# A helical minibinder against a Neferthenavirus head-to-tail stopper

The target was a head-to-tail stopper protein from an unclassified Neferthenavirus, possibly a single domain of it.

Target sequence: MTMSTQTLREAARLMDANVLLDQIQIMDVGEAITVGHNVTRELTPVGQPVNGLVQSISLEAPNEGRITQAFSIKVSVGTPLEIGQAVRLLNSRTEPALVGKTFLVDTVSLNGAATLRKATSTKVAALDSQGKSVIV

Its binding site combined a helical surface, running from T7 to V19, with neighbouring loops and with strands bearing L53, Q55, I57, S72, K74 and K118. The binder, 71 residues long, addressed this site with two helices and the loop between them.

Starting binder sequence: SKSKKEIILELIEEAKKVAKEELDEIEQEMREAVKKNSDLYVLEGIIDRLLKALAIRDAINEVEEEFKKLQ

Predicted complex (target, then binder):
């Protein structure tokens, strides 16, 4: 069944109202900087905070017998998000332990109906000596 | 007694009611799935139901519109 543009827009609006309940900040990842013995990349906000959803997920590697901690990130289809950017979780009712963390974006795709933009992350920003989030 | 037109319009209104009730249920399920931090597969399944329910509602509205044009 082919859906109209208006129906897809309504679906996206319902997802904003019911699913994308976190507040996130999209960040650019800067160039590598050497400070002493460490190489870090600074994080710079891009635009204003937007609606999103960040959820902890587990990636199972049966051959290795280990579970890798990863993160699912969802934003509206209209929110630009690219591989190599990062997402800071500003507010979450469902994963408050993740608030303040910044997740490097590994993948970006659309859902099958192109009503959500989906991303995954396997790397969380570290804190430098001053408590500032940086990619290491 | 009811005319054929009245019977058809009543069926359309009942279908619209059922479609709205389904959409309301799906919206509630989306909120609950996010609140409980359900498996991503669960949330994706509910989103698929939403898309189908919206398409069904639109089809019912199209049938109503075409029926009214024929009157």

All structures and binding outcomes described here came from computation, not experiment. Each step mutated the binder and compared the result with the baseline, the best design up to that point.

## Step 1: L50K

When L50K was introduced, the complex was predicted to be far weaker. L50, on binder helix 2, had packed against target L14, whereas the lysine variant could not be placed reliably on the target. A charge probably suited this greasy contact poorly. The starting design remained the baseline.

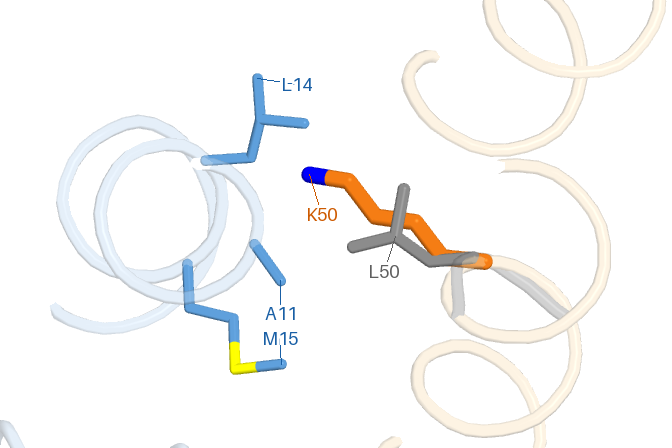
L50K overlaid on the earlier pose near A11, L14 and M15, with the old side chain gray, the new one orange and target residues blue. Here and below, any dashes link polar atoms that lie close in one sampled model; the text follows the consensus of the predictions, so the two can differ.

## Step 2: R31L and E44Q

Predicted binding, given R31L and E44Q, dropped sharply, and no convincing complex emerged. R31 on helix 1 had hydrogen-bonded to target N18, and E44 on helix 2 had formed a salt bridge with target K118. Leucine cannot make that hydrogen bond and glutamine lacks the charge, so either could have been responsible. Neither was kept.

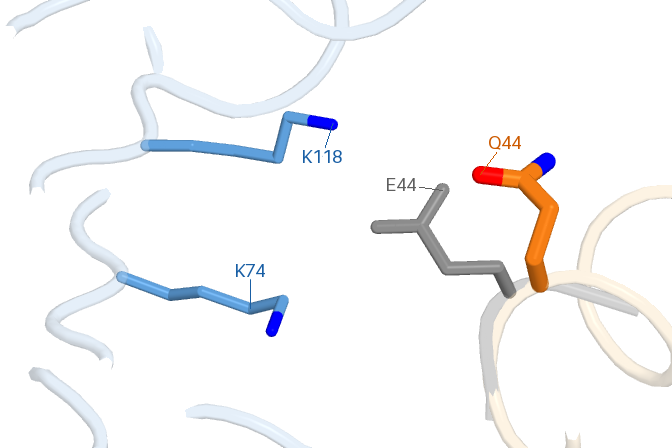
E44Q overlaid on the earlier pose beside target K74 and K118.

## Step 3: L40F and L43I

Binding after L40F and L43I was predicted to improve. Near the start of helix 2, L40 had only grazed target Q55, S72 and K74, whereas F40 packed against I57 and S72. I43 gave up the leucine's contact with V19 and merely brushed L53 and Q55.

In the binder's loop, N37 exchanged a hydrogen bond to target E95 for packing on T94, and the S38 backbone bonded to Q55. Binder L51 lost contact with target M3. The aromatic ring may have covered the strand surface better, but neither mutation was tried alone. Both entered the baseline.

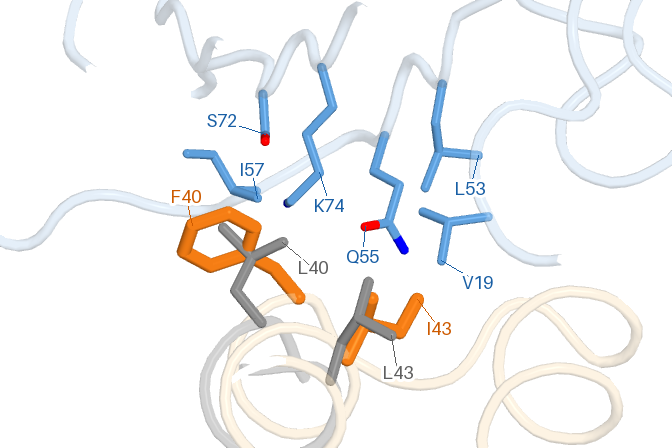
L40F and L43I among target V19, L53, Q55, I57, S72 and K74.

## Step 4: R31K

With R31K, the modelled complex was about as tight as before. Lysine packed against target N18 in place of arginine's hydrogen bond, suggesting that this particular bond was dispensable. The baseline retained R31.

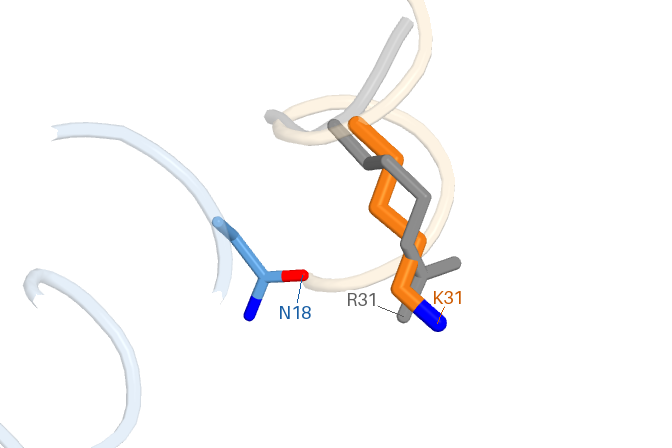
R31K beside target N18.

## Step 5: R57Q

Predicted binding fell with R57Q. On helix 2, R57 had formed a salt bridge with target E10, while glutamine found no lasting partner. Binder V34 also lost contact with V19. New hydrogen bonds, from binder N37 to the T94 backbone and from binder D58 to S4, apparently did not compensate. R57 stayed.

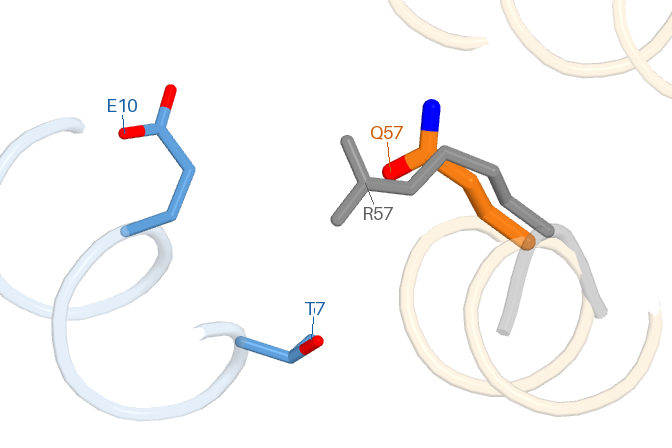
R57Q near target T7 and E10.

## Step 6: D39N and E44Q

Binding after D39N and E44Q was computed to be greatly reduced, with no dependable binding geometry. D39, in the binder's loop, had scarcely reached target Q55, but E44 in this baseline paired with both K74 and K118. Neutralising E44 seemed the likelier cause, although the double mutation could not establish that. Both were discarded.

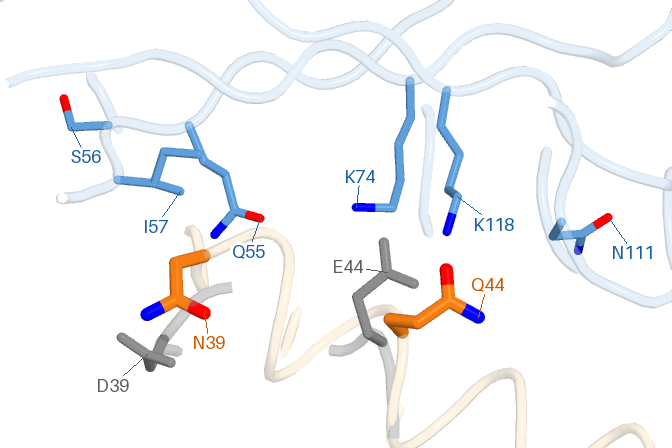
D39N and E44Q overlaid on the earlier pose near target Q55, K74 and K118.

## Step 7: E27F

When E27F was introduced, the predicted complex was much weaker, and its arrangement became uncertain. E27 on helix 1 had packed against target L14 and N18 and hydrogen-bonded to N18. Phenylalanine could not supply that bond and may have been too bulky. E27 was retained.

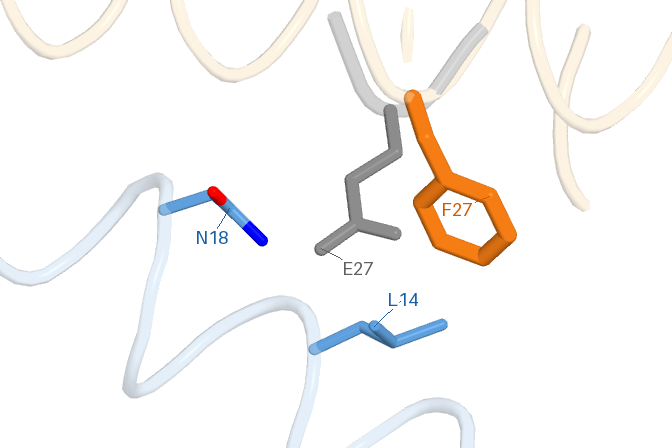
E27F overlaid on the earlier pose beside target L14 and N18.

## Step 8: E44K

Given E44K, predicted binding dropped steeply, leaving no credible docked structure. The mutation put a positive charge where glutamate had bridged target K74 and K118, presumably turning attraction into repulsion. The baseline was unchanged.

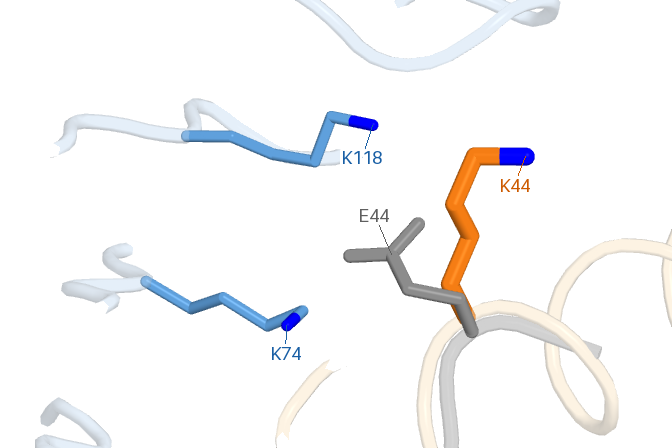
E44K overlaid on the earlier pose facing target K74 and K118.

## Step 9: I47L

The computed effect of I47L was reduced binding. I47 on helix 2 had packed against target M15, V19 and K74, and leucine kept only M15. Gains elsewhere (binder N37 with E95, E44 with K118 and L50 with A11) did not offset the change. Since the two side chains are isomers, the position probably selected for shape as well as hydrophobicity. I47 stayed.

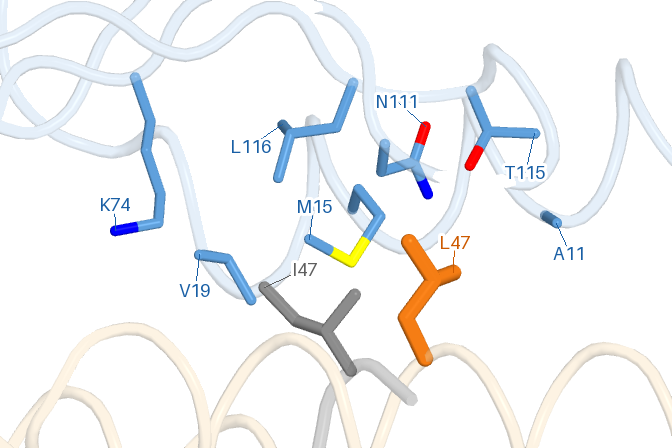
I47L amid target residues including M15, V19 and K74.

## Step 10: M30Y and E44D

When M30Y and E44D were introduced together, the complex was predicted to be far weaker and could not be modelled with confidence. M30 on helix 1 had lain against target N18 and V19. Tyrosine put a rigid ring there, while aspartate shortened the acid facing K74 and K118. This step alone could not separate their effects, and the pair was dropped.

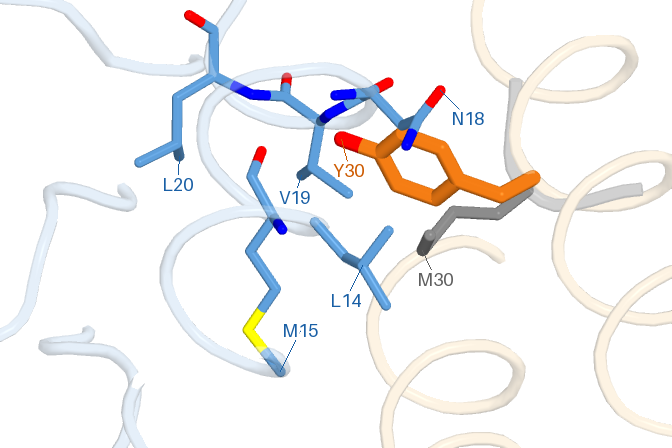
M30Y overlaid on the earlier pose near target L14, M15, N18 and V19.

## Step 11: L54R

Predicted binding fell heavily with L54R, and the binder had no well-defined placement. L54 on helix 2 had rested on target T7 and A11. Their small side chains offered a close-fitting surface that probably could not accommodate a long, charged residue. Leucine was kept.

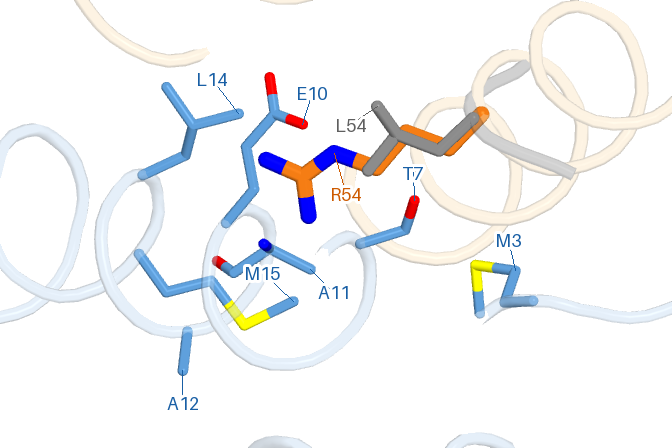
L54R overlaid on the earlier pose near target T7, E10 and A11.

## Step 12: E27Y

Modelled binding after E27Y was again greatly reduced, without a trustworthy complex. Tyrosine can form hydrogen bonds, yet it did not replace glutamate against target L14 and N18. As with phenylalanine, bulk or the loss of charge may have been the difficulty. E27 remained.

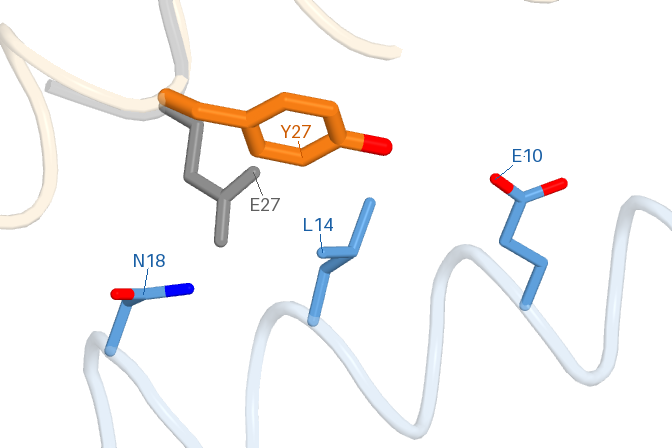
E27Y overlaid on the earlier pose near target E10, L14 and N18.

## Step 13: E44D

When E44D was introduced alone, the predicted complex was tighter. Aspartate preserved the salt bridges to target K74 and K118, though not the packing on K74, and binder N37 regained its hydrogen bond to E95. The shorter acid may have held its charge in place with less loss of flexibility. The result also pointed to M30Y as the liability in step 10. E44D joined the baseline.

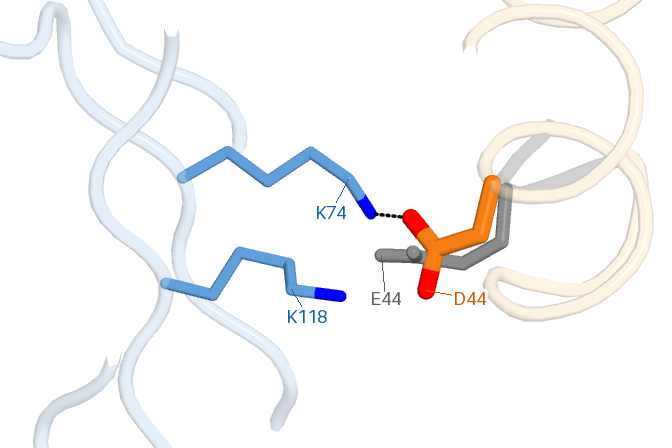
E44D beside target K74 and K118.

## Step 14: V34M and D44S

Given V34M and D44S, predicted binding declined sharply, and no reliable arrangement was found. V34 on helix 1 had nestled against target V19, L21 and L53, where methionine might have been too long. Serine removed the charge that paired with K74 and K118. Either change could account for the result, and neither was carried forward.

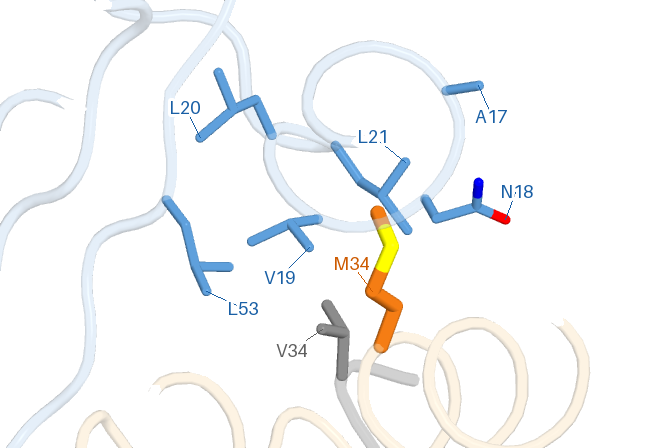
V34M overlaid on the earlier pose near target V19, L21 and L53.

## Step 15: F40H

Binding after F40H was predicted to be essentially unchanged. Histidine packed against target I57 and S72 as phenylalanine had, suggesting that a smaller, more polar ring could serve there. The baseline kept F40.

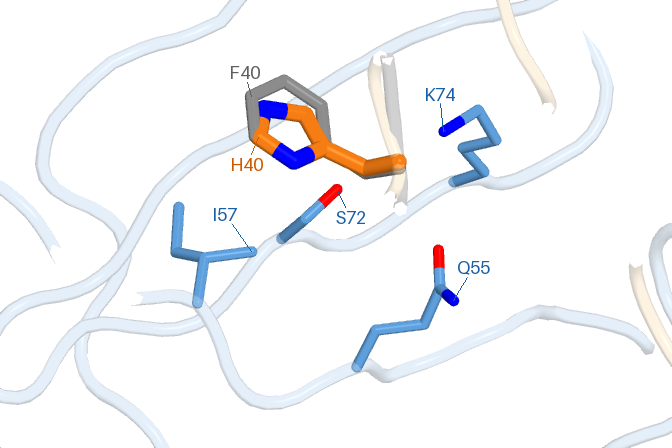
F40H near target Q55, I57, S72 and K74.

## Step 16: K35R

With K35R, the computed complex was neither clearly tighter nor weaker. Both basic side chains, on helix 1, only skimmed target T94, and new packing between binder M30 and target L14 brought no evident benefit. K35 was retained.

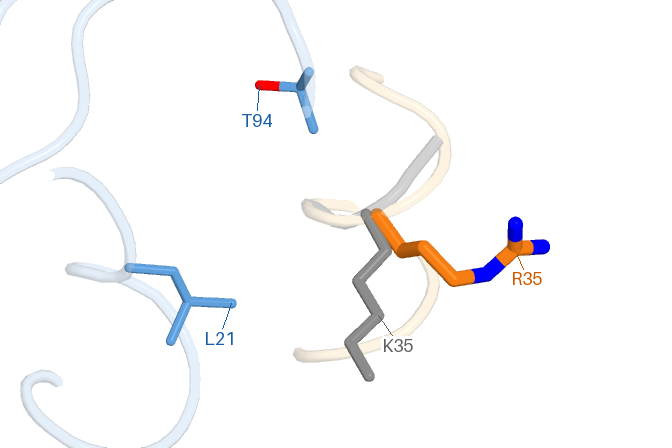
K35R near target L21 and T94.

## Step 17: E27Q and L50E

Predicted binding, given E27Q and L50E, dropped markedly, with no secure position for the binder. Glutamine neutralised the residue bonded to target N18, while glutamate placed a charge against target L14. The latter recalled L50K, but the two contributions could not be separated. Both were set aside.

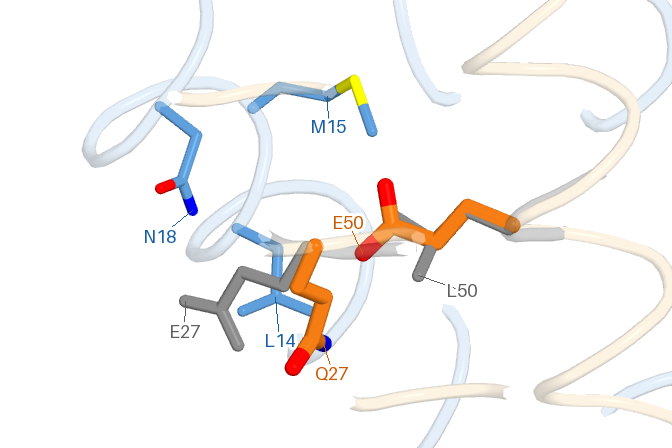
E27Q and L50E overlaid on the earlier pose near target L14, M15 and N18.

## Step 18: I56L

Modelled binding after I56L stayed about level. Either isomer at this helix 2 position made only glancing contact with target M1, so shape probably mattered little. I56 was kept.

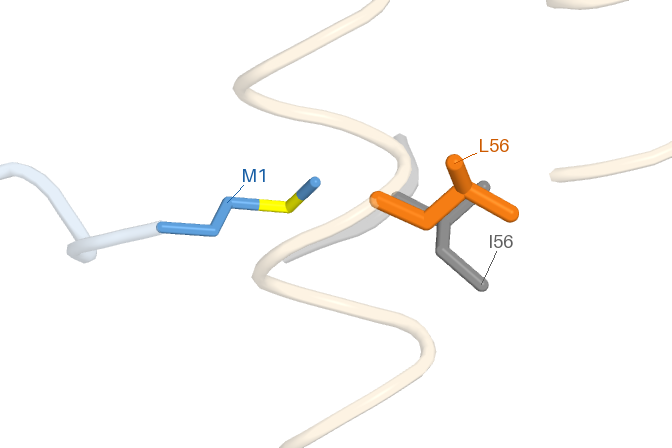
I56L beside target M1.

## The resulting design

The best design was that of step 13, carrying L40F, L43I and E44D. It was predicted to bind far better than the starting design, with a confidently modelled interface.

Final binder sequence: SKSKKEIILELIEEAKKVAKEELDEIEQEMREAVKKNSDFYVIDGIIDRLLKALAIRDAINEVEEEFKKLQ

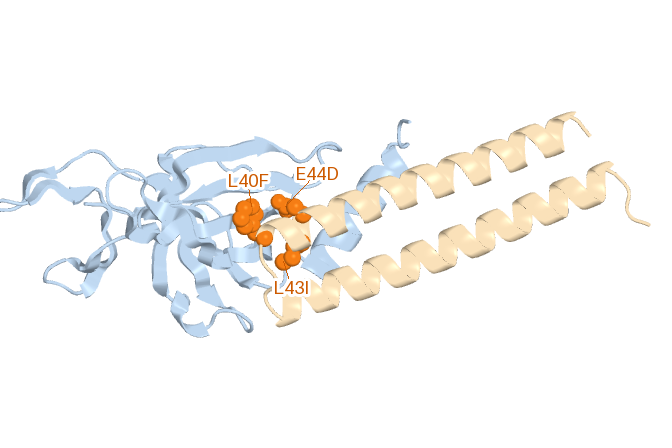
The final complex, with the target pale blue, the binder pale orange and the side chains that differ from the start as orange spheres.

## What the target wanted from a binder

The predictions favoured a hydrophobic centre, with binder I47 on target M15 and V19, L50 on L14, and L54 on T7 and A11. Binder M30 and V34 extended it over V19, though neither was varied alone. Position 40 accepted phenylalanine or histidine against target I57 and S72.

Around this centre, they favoured complementary polar groups: an acid at binder position 44, preferably aspartate, for target K74 and K118; arginine at 57 for E10; and glutamate at 27 for N18. Conservative exchanges at 31, 35 and 56 made little predicted difference.

The changes to avoid were charges at 50 or 54, leucine at 47, aromatic rings at 27 and probably 30, and neutralising 57. A positive charge at 44 was strongly disfavoured, as was every design with a neutral residue there, although each of those carried a second mutation.